Client: My target is the ribosomal silencing factor RsfS: MQLEPQIKTQLQAIVEAARERRAEDVVALDLTEVSSSLEYFVICTASAGLQLNAVQENIREKAQEAGLPRPSIEGPSERWLLLAFGGSIVVHIMTKDAREYYDLEGLWSDAKVLDL

My starting design is a 94-residue minibinder: SNNEKVLVLVKLSMLEQAIERAKKHAKEAGLDKHPDVKKAVKEIEELYDVKAAEFKKRNAAGENVSEELDKFIKQLEALIDKLYALLKKLKAQQ

Structure prediction before any mutation:
Amino acid sequence: MQLEPQIKTQLQAIVEAARERRAEDVVALDLTEVSSSLEYFVICTASAGLQLNAVQENIREKAQEAGLPRPSIEGPSERWLLLAFGGSIVVHIMTKDAREYYDLEGLWSDAKVLDL
Amino acid sequence: SNNEKVLVLVKLSMLEQAIERAKKHAKEAGLDKHPDVKKAVKEIEELYDVKAAEFKKRNAAGENVSEELDKFIKQLEALIDKLYALLKKLKAQQ
């Protein structure tokens, strides 16, 4: 299955935005063949507090510039933020310890990893 | 909103994965059959199953459960952390 050009551009913008703020282990997942309700994840690692917020703010700005709607932003904690963009893209910004605790990539291990 | 409904499901799936990871650690340590570990895991699983079903119903009905779910996540994380502490204690005794 090929990635639609607009979605690819939007995912690339999100990934680059995370890297611009030095987020680590940035991964994009295509869930469209393994989930009927989720389409794309982006997962990245940042330190709690200032870096995590800076990553979130840059992702919001760059995603909007790439045509995504305003996200809903929720955090169960200061160590894990979620951004939902219109139901198509969900971004996880996690500290390293939270990322290991929840093993998100293991949960979706049958998803396609996108090279972005 | 649809974004908020999706995030409830994502959060519940993440919490379920954290439970399964803790159980995997217990098994890898050879402690999954220990009576105290089994009791701790049972408590966690029963609480998750009841609350997750409740949250899913309320979410599907359009109720905003985000704040309540976040409090529940912290509650369940505390139980999982106690399980990890128990595993560390028991592993030191092996």
């Amino acid at each position: 299955m090929q990635l639609e050009p607009q979605i690819k551009t939007q995912l690339q913008a999100i990934v680059e935005a995370a890297r611009e703020r030095r987020a680590e282990d940035v991964v994009a997942l295509d869930l469209t063949e393994v989930s009927s309700s989720l389409e794309y994840f982006v997962i990245c690692t940042a330190s709690a507090g200032l870096q995590l917020n800076a990553v979130q703010e840059n992702i919001r700005e760059k995603a909007q510039e790439a045509g995504l709607p305003r996200p809903s932003i929720e955090g169960p904690s200061e160590r894990w933020l979620l951004l939902a963009f219109g139901g198509s893209i969900v971004v996880h910004i996690m500290t390293k310890d939270a990322r290991e605790y929840y093993d998100l990539e293991g949960l979706w291990s049958d998803a396609k990893v996108l090279d972005l | 909103s649809n974004n908020e409904k999706v995030l409830v499901l994502v959060k519940l799936s993440m919490l379920e994965q954290a439970i399964e990871r803790a159980k995997k650690h217990a098994k890898e340590a050879g402690l999954d059959k220990h009576p105290d570990v089994k009791k701790a895991v049972k408590e966690i699983e029963e609480l998750y199953d009841v609350k997750a079903a409740e949250f899913k119903k309320r979410n599907a009905a359009g109720e905003n459960v985000s704040e309540e779910l976040d409090k529940f996540i912290k509650q369940l994380e505390a139980l999982i952390d106690k399980l990890y502490a128990l595993l560390k204690k028991l592993k030191a005794q092996q």

How does it sit?

Consultant: Every structure and change in binding here is computed, not measured. The binder's first helix lies across the target's strands and reaches a largely helical stretch from target Glu100 to Leu107. Its third helix runs alongside, meeting target Glu74, Pro76, Tyr101 and Tyr102. Each step edits the current lead, the best design so far.

Client: What does glutamate 4 to asparagine do?

Consultant: Binder Glu4 only grazes target Glu74. The calculation is indifferent, so the edit is dropped. Asparagine makes equally little contact, which probably explains why.

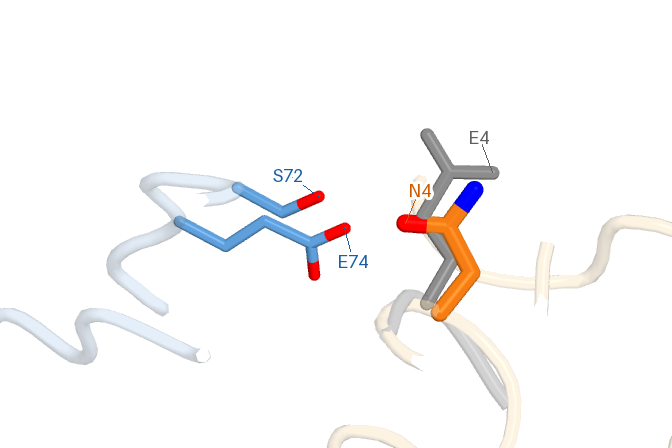
Glutamate 4 to asparagine, with the old side chain gray, the new one orange, and target Ser72 and Glu74 blue. These views use one predicted model apiece and draw its polar contacts as dashes; the text goes by what most predictions agree on, which may be fewer bonds.

Client: And serine 1 to asparagine with aspartate 81 to isoleucine?

Consultant: Binder Ser1 brushes target Ser72, while binder Asp81 hydrogen-bonds to target Tyr101. The pair is strongly disfavored, and no reliable bound structure emerges. Isoleucine cannot make that bond, but neither edit can be blamed alone.

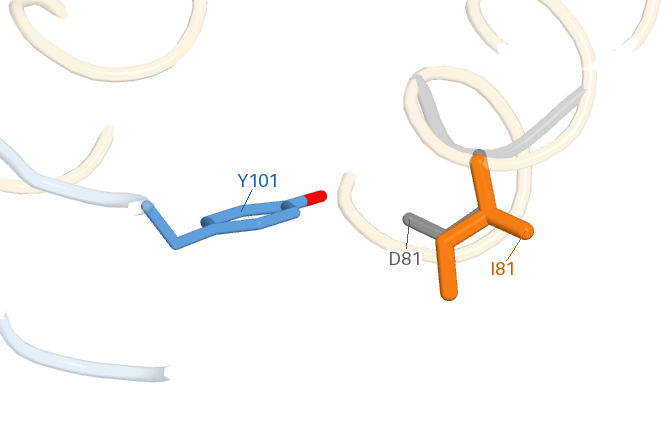
Aspartate 81 to isoleucine, overlaid on the earlier pose beside target Tyr101.

Client: What about glutamate 77 to tryptophan?

Consultant: Binder Glu77 lies against target Tyr101 and hydrogen-bonds to it and Tyr102. The calculation heavily disfavors tryptophan and cannot place the binder confidently. The large ring may not fit beside those tyrosines.

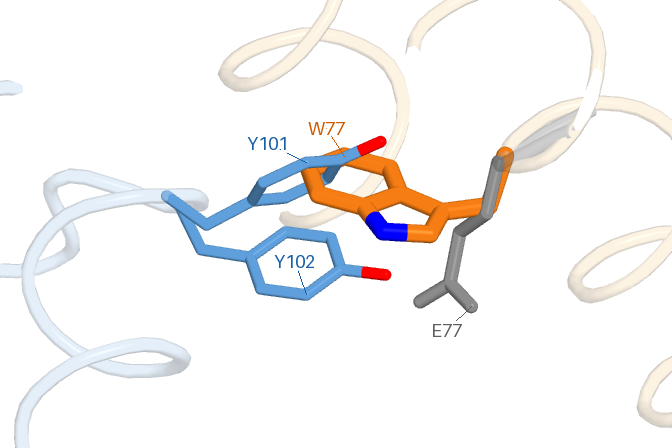
Glutamate 77 to tryptophan, overlaid on the earlier pose beside target Tyr101 and Tyr102.

Client: Valine 10 to isoleucine?

Consultant: Binder Val10 rests on target Leu38 and Phe41. This step is strongly disfavored. Isoleucine also reaches target Val90, but its extra carbon may crowd a spot where the helix needs to lie close.

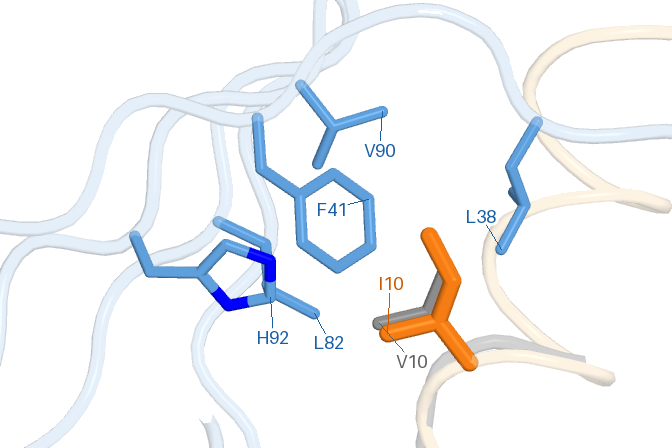
Valine 10 to isoleucine among target Leu38, Phe41 and Val90.

Client: How does glutamine 17 to arginine fare?

Consultant: Binder Gln17 hydrogen-bonds to target Asp103 and touches Leu107. Predicted binding holds level, so the starting design remains the current lead. Arginine forms a salt bridge with target Asp103 and reaches Tyr102 and Gly106, perhaps merely trading one polar interaction for another.

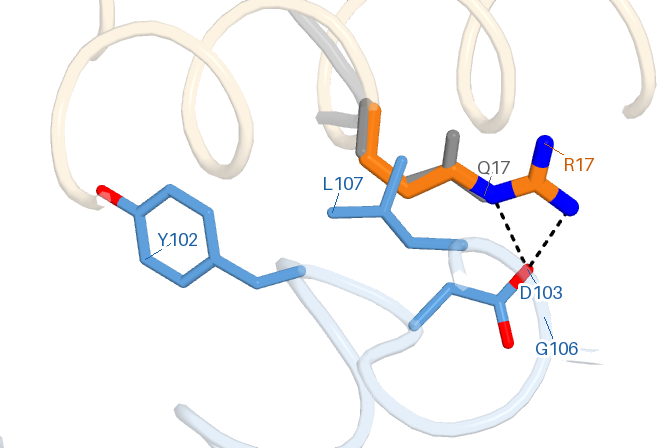
Glutamine 17 to arginine near target Tyr102, Asp103 and Leu107.

Client: Methionine 14 to isoleucine, together with arginine 21 to glutamate?

Consultant: Binder Met14 nestles among target Trp80, His92, Met94, Tyr102 and Leu104. Binder Arg21 bonds to the target's Glu100 backbone and forms a salt bridge with its Asp103. The calculation sharply disfavors the pair, leaving the placement uncertain. Branched isoleucine may fit the pocket poorly, glutamate may repel its acidic neighbors, or both.

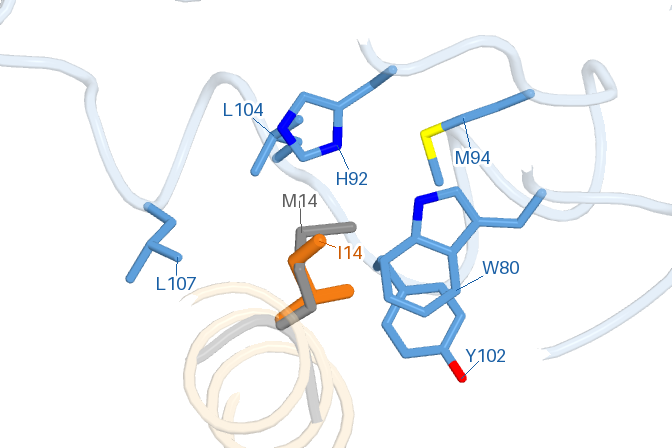
Methionine 14 to isoleucine, overlaid on the earlier pose among target Trp80, His92 and Tyr102.

Client: And arginine 21 to asparagine?

Consultant: This replaces the same arginine beside target Glu100 and Asp103. It is strongly favored and becomes the current lead. Asparagine loses the salt bridge but hydrogen-bonds to the backbones of target Glu100 and Tyr101. A neutral side chain may suit this edge better than a long, charged one.

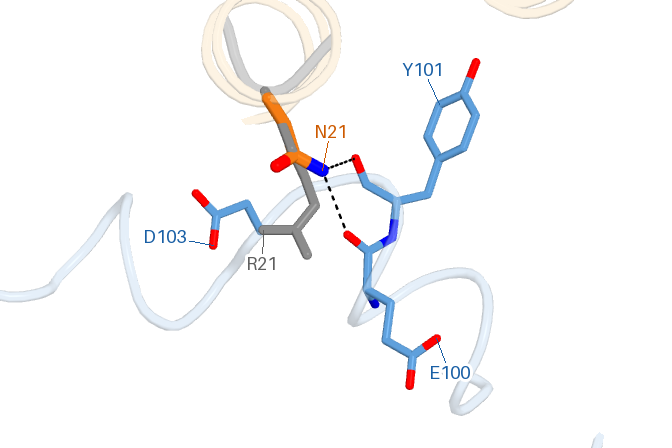
Arginine 21 to asparagine beside target Glu100, Tyr101 and Asp103.

Client: What about methionine 14 to phenylalanine with isoleucine 73 to tyrosine?

Consultant: Binder Met14 fills its pocket, while binder Ile73 now only skims target Pro76 and Tyr102. This step is heavily disfavored. Phenylalanine keeps the pocket contacts and tyrosine reaches target Trp80 and Tyr102, but binder Glu77 stops resting on target Tyr101, and binder Asp70 nears the like-charged target Glu74. The added bulk may shift the third helix.

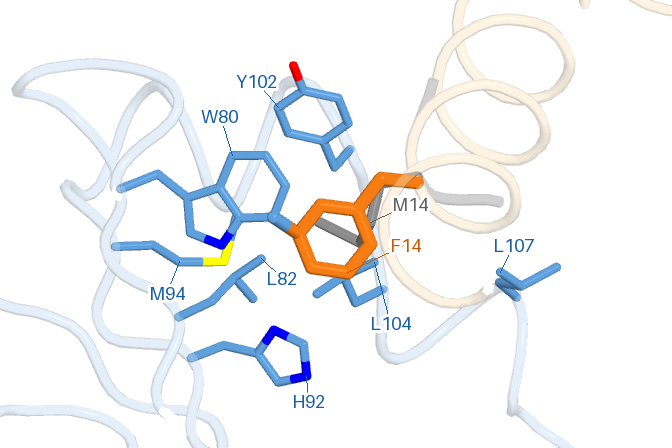
Methionine 14 to phenylalanine among target Trp80, His92, Met94 and Tyr102.

Client: Glutamine 17 to glycine, plus glutamate 77 to aspartate?

Consultant: The glutamine touches target Asp103 and Leu107, and the glutamate meets target Tyr101 and Tyr102. The calculation favors the pair, and both carry forward. Glycine makes little contact, and aspartate hydrogen-bonds to target Tyr101, which loses its bond to binder Asp81. Binder Ser13 gains a bond to target Trp108, and binder Val6 meets target Gly87. The helix may settle differently, though neither edit earns sole credit.

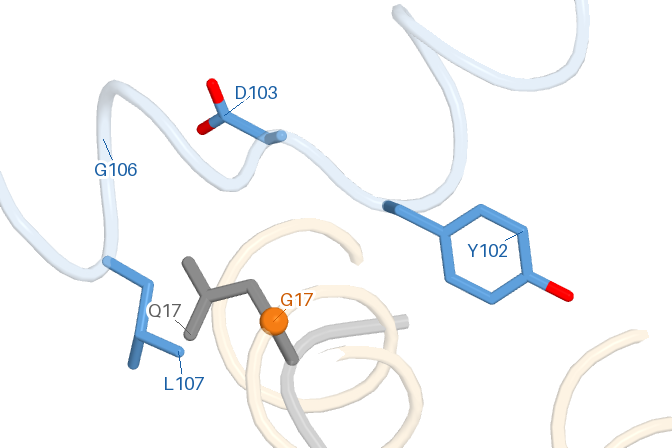
Glutamine 17 to glycine near target Tyr102, Asp103 and Leu107.

Client: Leucine 9 to serine with methionine 14 to phenylalanine?

Consultant: Binder Leu9 hardly reaches target Ser37 and Leu38, while binder Met14 contacts target Trp80, Leu82, Tyr102 and Leu104. The combination is strongly disfavored. The ring adds target His92 and Met94, but binder Ser13 loses its bond. Both phenylalanine variants fare badly, suggesting the pocket prefers flexible methionine, although each includes a second edit.

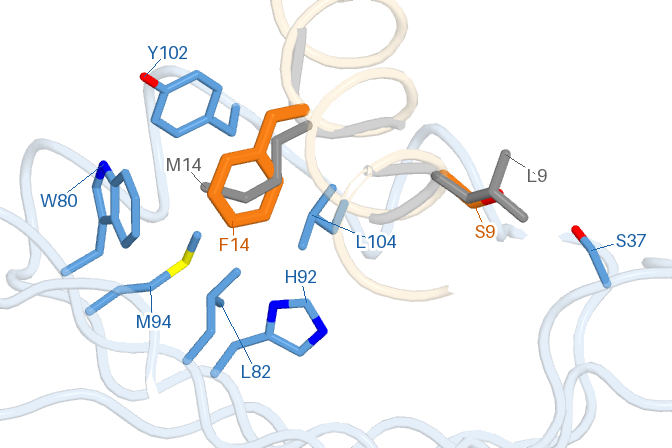
Methionine 14 to phenylalanine and leucine 9 to serine, with target Ser37, Trp80 and Tyr102.

Client: How about valine 10 to alanine with aspartate 77 to glutamate?

Consultant: The valine now touches target Phe41, Leu82 and Val90, and the aspartate bonds to target Tyr101. Favored by the calculation, this becomes the current lead. Alanine retains target Phe41 and Val90, while the restored glutamate lies against both target tyrosines and bonds to Tyr102. Binder Asn3, Val6 and Leu9 also gain contacts. A smaller residue 10 may let the helix lie closer, consistent with the isoleucine result, but the glutamate could contribute too.

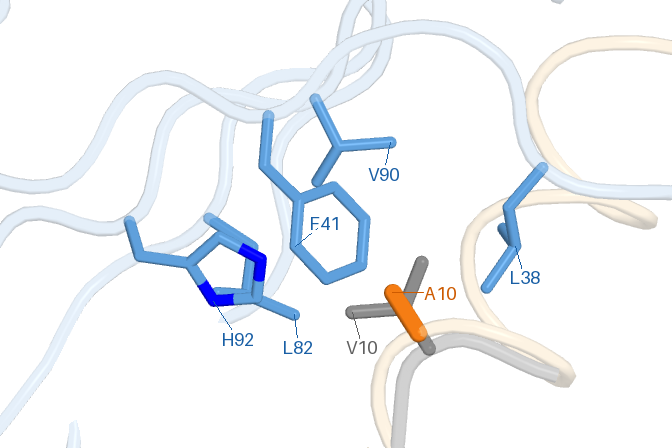
Valine 10 to alanine among target Phe41, Leu82 and Val90.

Client: Leucine 7 to phenylalanine?

Consultant: Binder Leu7 covers target Ser72, Glu74, Leu82 and Ala84. The prediction hardly moves, so leucine stays. The ring adds target Ile73 and Leu83, but leucine apparently covers this patch well enough.

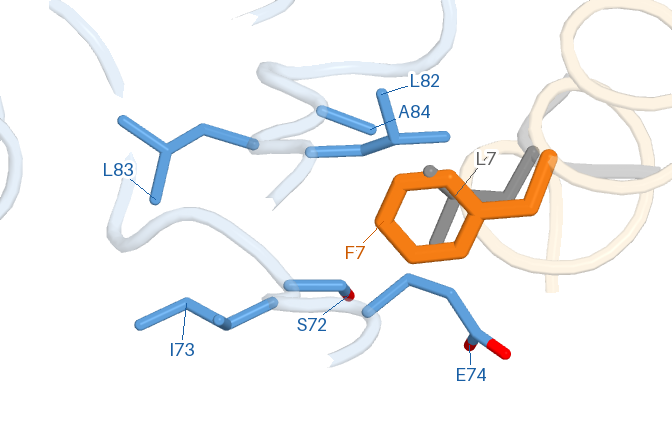
Leucine 7 to phenylalanine over target Ser72, Glu74, Leu82 and Ala84.

Client: And serine 13 to isoleucine?

Consultant: Binder Ser13 hydrogen-bonds to target Trp108. The calculation disfavors this edit. Isoleucine touches target Phe41 and Trp108 but cannot make the bond, and binder Asn3, Val6 and Ala10 lose contacts. Its bulk may lift the helix.

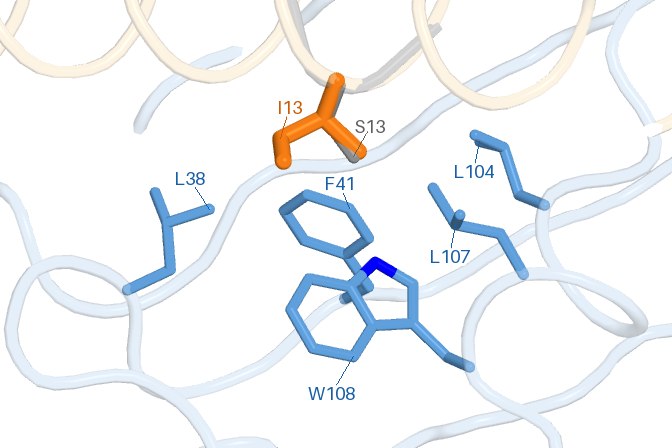
Serine 13 to isoleucine beside target Phe41 and Trp108.

Client: What does asparagine 21 to tyrosine do?

Consultant: Binder Asn21 bonds to the backbones of target Glu100 and Tyr101. The result is neutral, and asparagine stays. Tyrosine leans on target Glu100 and Asp103 without those bonds, so the earlier gain may owe more to removing arginine.

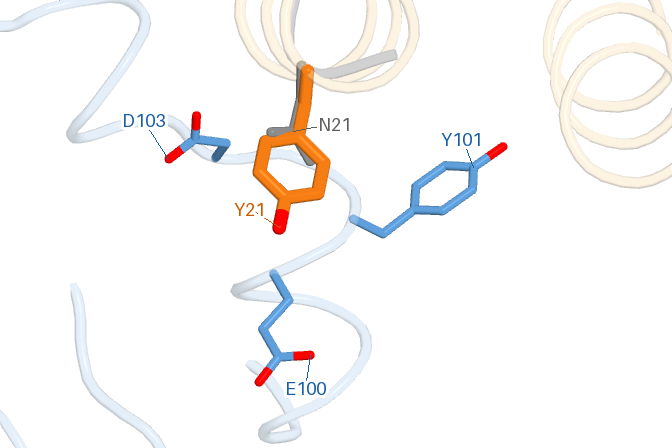
Asparagine 21 to tyrosine beside target Glu100, Tyr101 and Asp103.

Client: Glutamate 20 to proline with tyrosine 84 to glutamate?

Consultant: The old residues only brush target Leu107 and Tyr101, respectively. The pair is disfavored. Neither replacement keeps a consistent contact, and binder Lys24 loses a salt bridge to target Asp103. Proline may distort the first helix, though its effect is not isolated.

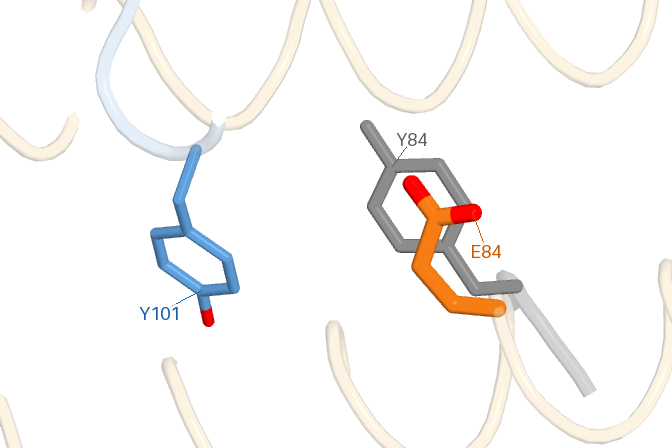
Tyrosine 84 to glutamate near target Tyr101.

Client: Valine 6 to leucine and lysine 24 to arginine?

Consultant: The valine touches target Gly87 and Val90, and the lysine pairs with target Asp103. The calculation has no preference, so neither is kept. Leucine adds target Ala84 while binder Asn3 loses it, and arginine preserves the salt bridge. Gains and losses may cancel.

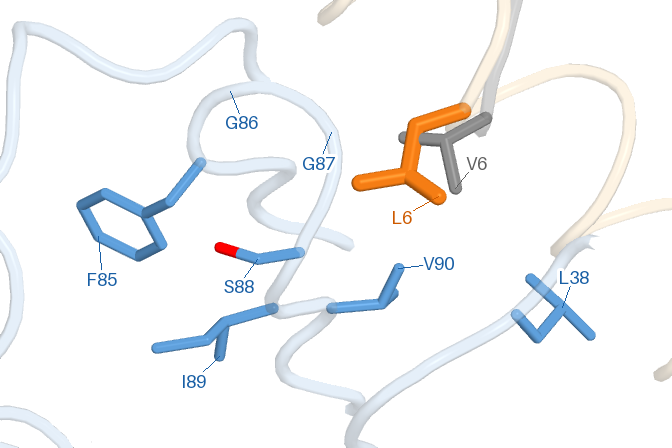
Valine 6 to leucine near target Gly87 and Val90.

Client: Glutamate 16 to tryptophan?

Consultant: Binder Glu16 rests against target Leu107. Predicted binding is essentially unchanged, and glutamate stays. Tryptophan finds no further partner, so much of its ring probably faces solvent.

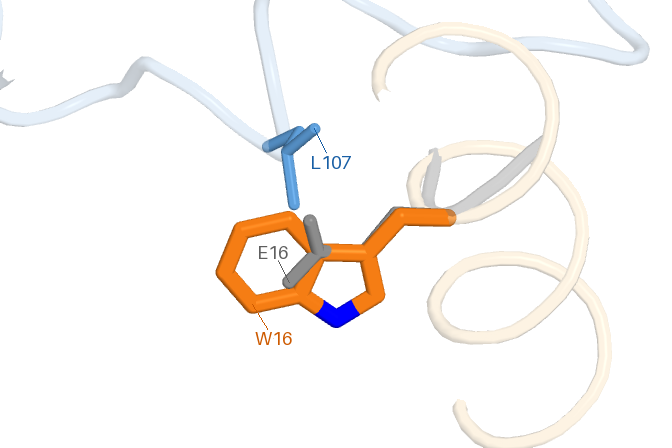
Glutamate 16 to tryptophan beside target Leu107.

Client: How about glutamate 20 to tyrosine?

Consultant: Binder Glu20 scarcely meets target Leu107. This step ties with the current lead and is not kept. Tyrosine spreads over target Asp103, Gly106 and Leu107, so the contacts do not explain the lack of gain.

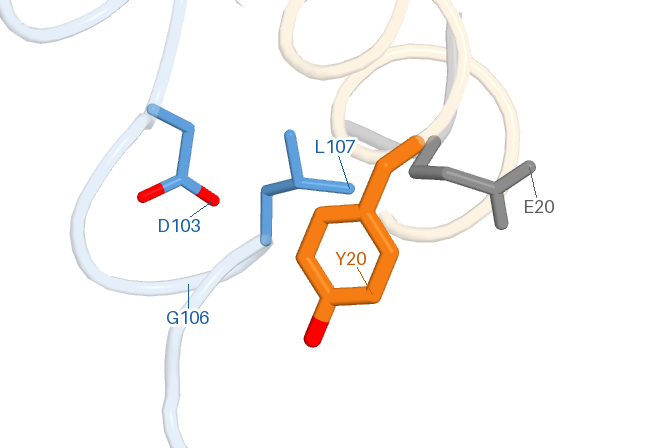
Glutamate 20 to tyrosine near target Asp103, Gly106 and Leu107.

Client: And asparagine 3 to tryptophan with glycine 17 to isoleucine?

Consultant: Binder Asn3 hydrogen-bonds to target Ser72 and the backbones of Ala84, Gly86 and Gly87. Binder Gly17 grazes target Tyr101, Tyr102 and Leu107. The calculation strongly disfavors the pair. Tryptophan touches target Ser72 and Gly86 without those bonds, isoleucine meets target Tyr102, Leu107 and Trp108, and binder Ser13 loses its bond. Either the lost polar anchor or the branched side chain could be responsible.

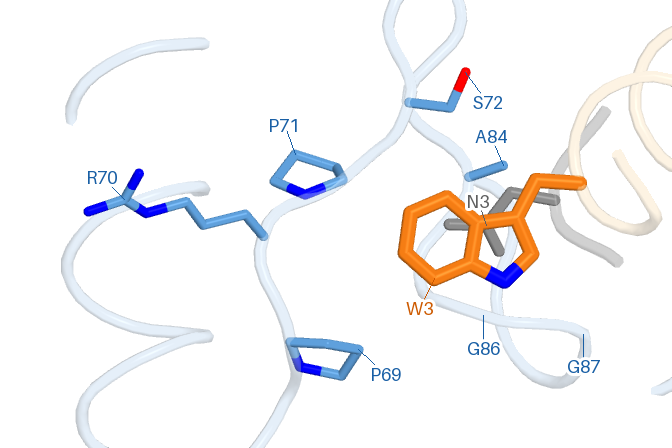
Asparagine 3 to tryptophan near target Ser72, Ala84, Gly86 and Gly87.

Client: Which design comes out best overall?

Consultant: The one combining valine 10 to alanine, glutamine 17 to glycine and arginine 21 to asparagine, which the calculation strongly favors over the start. Its sequence is: SNNEKVLVLAKLSMLEGAIENAKKHAKEAGLDKHPDVKKAVKEIEELYDVKAAEFKKRNAAGENVSEELDKFIKQLEALIDKLYALLKKLKAQQ

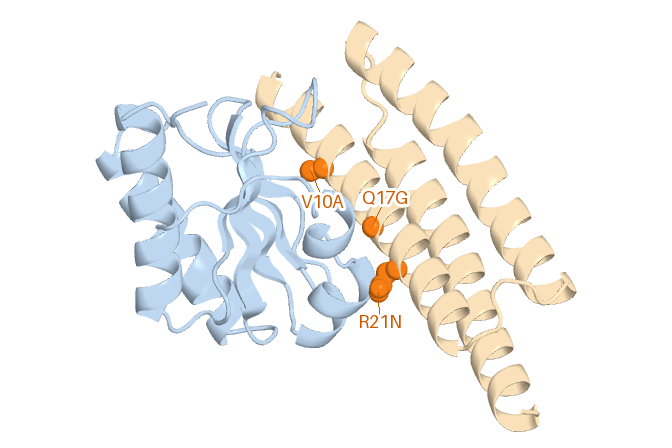
The final complex, with the target pale blue, the binder pale orange, and side chains that differ from the start as orange spheres.

Client: So what does this target want from a binder?

Consultant: The predictions favor a first helix lying close to the target, with small residues at binder positions 10 and 13: alanine against target Phe41 and Val90, and serine bonding to target Trp108. The favored binder also keeps Asn3 for backbone hydrogen bonds, a hydrophobic residue at 7, Lys11 opposite target Glu74, and flexible Met14 in the pocket by target Trp80. Binder position 21 does better with neutral asparagine or tyrosine than with arginine, while the case for glycine at 17 rests on a paired edit. On the third helix, binder Glu77 and Asp81 supply hydrogen bonds to the target's tyrosines.

The predictions argue against isoleucine at binder positions 10 or 13 and tryptophan at 77. Paired edits cast less certain doubt on replacing binder Asn3, Met14 or Asp81, and on proline within the first helix. Larger rings at 7, 16 or 20 bring no predicted gain, so a close fit appears to matter more than extra contact.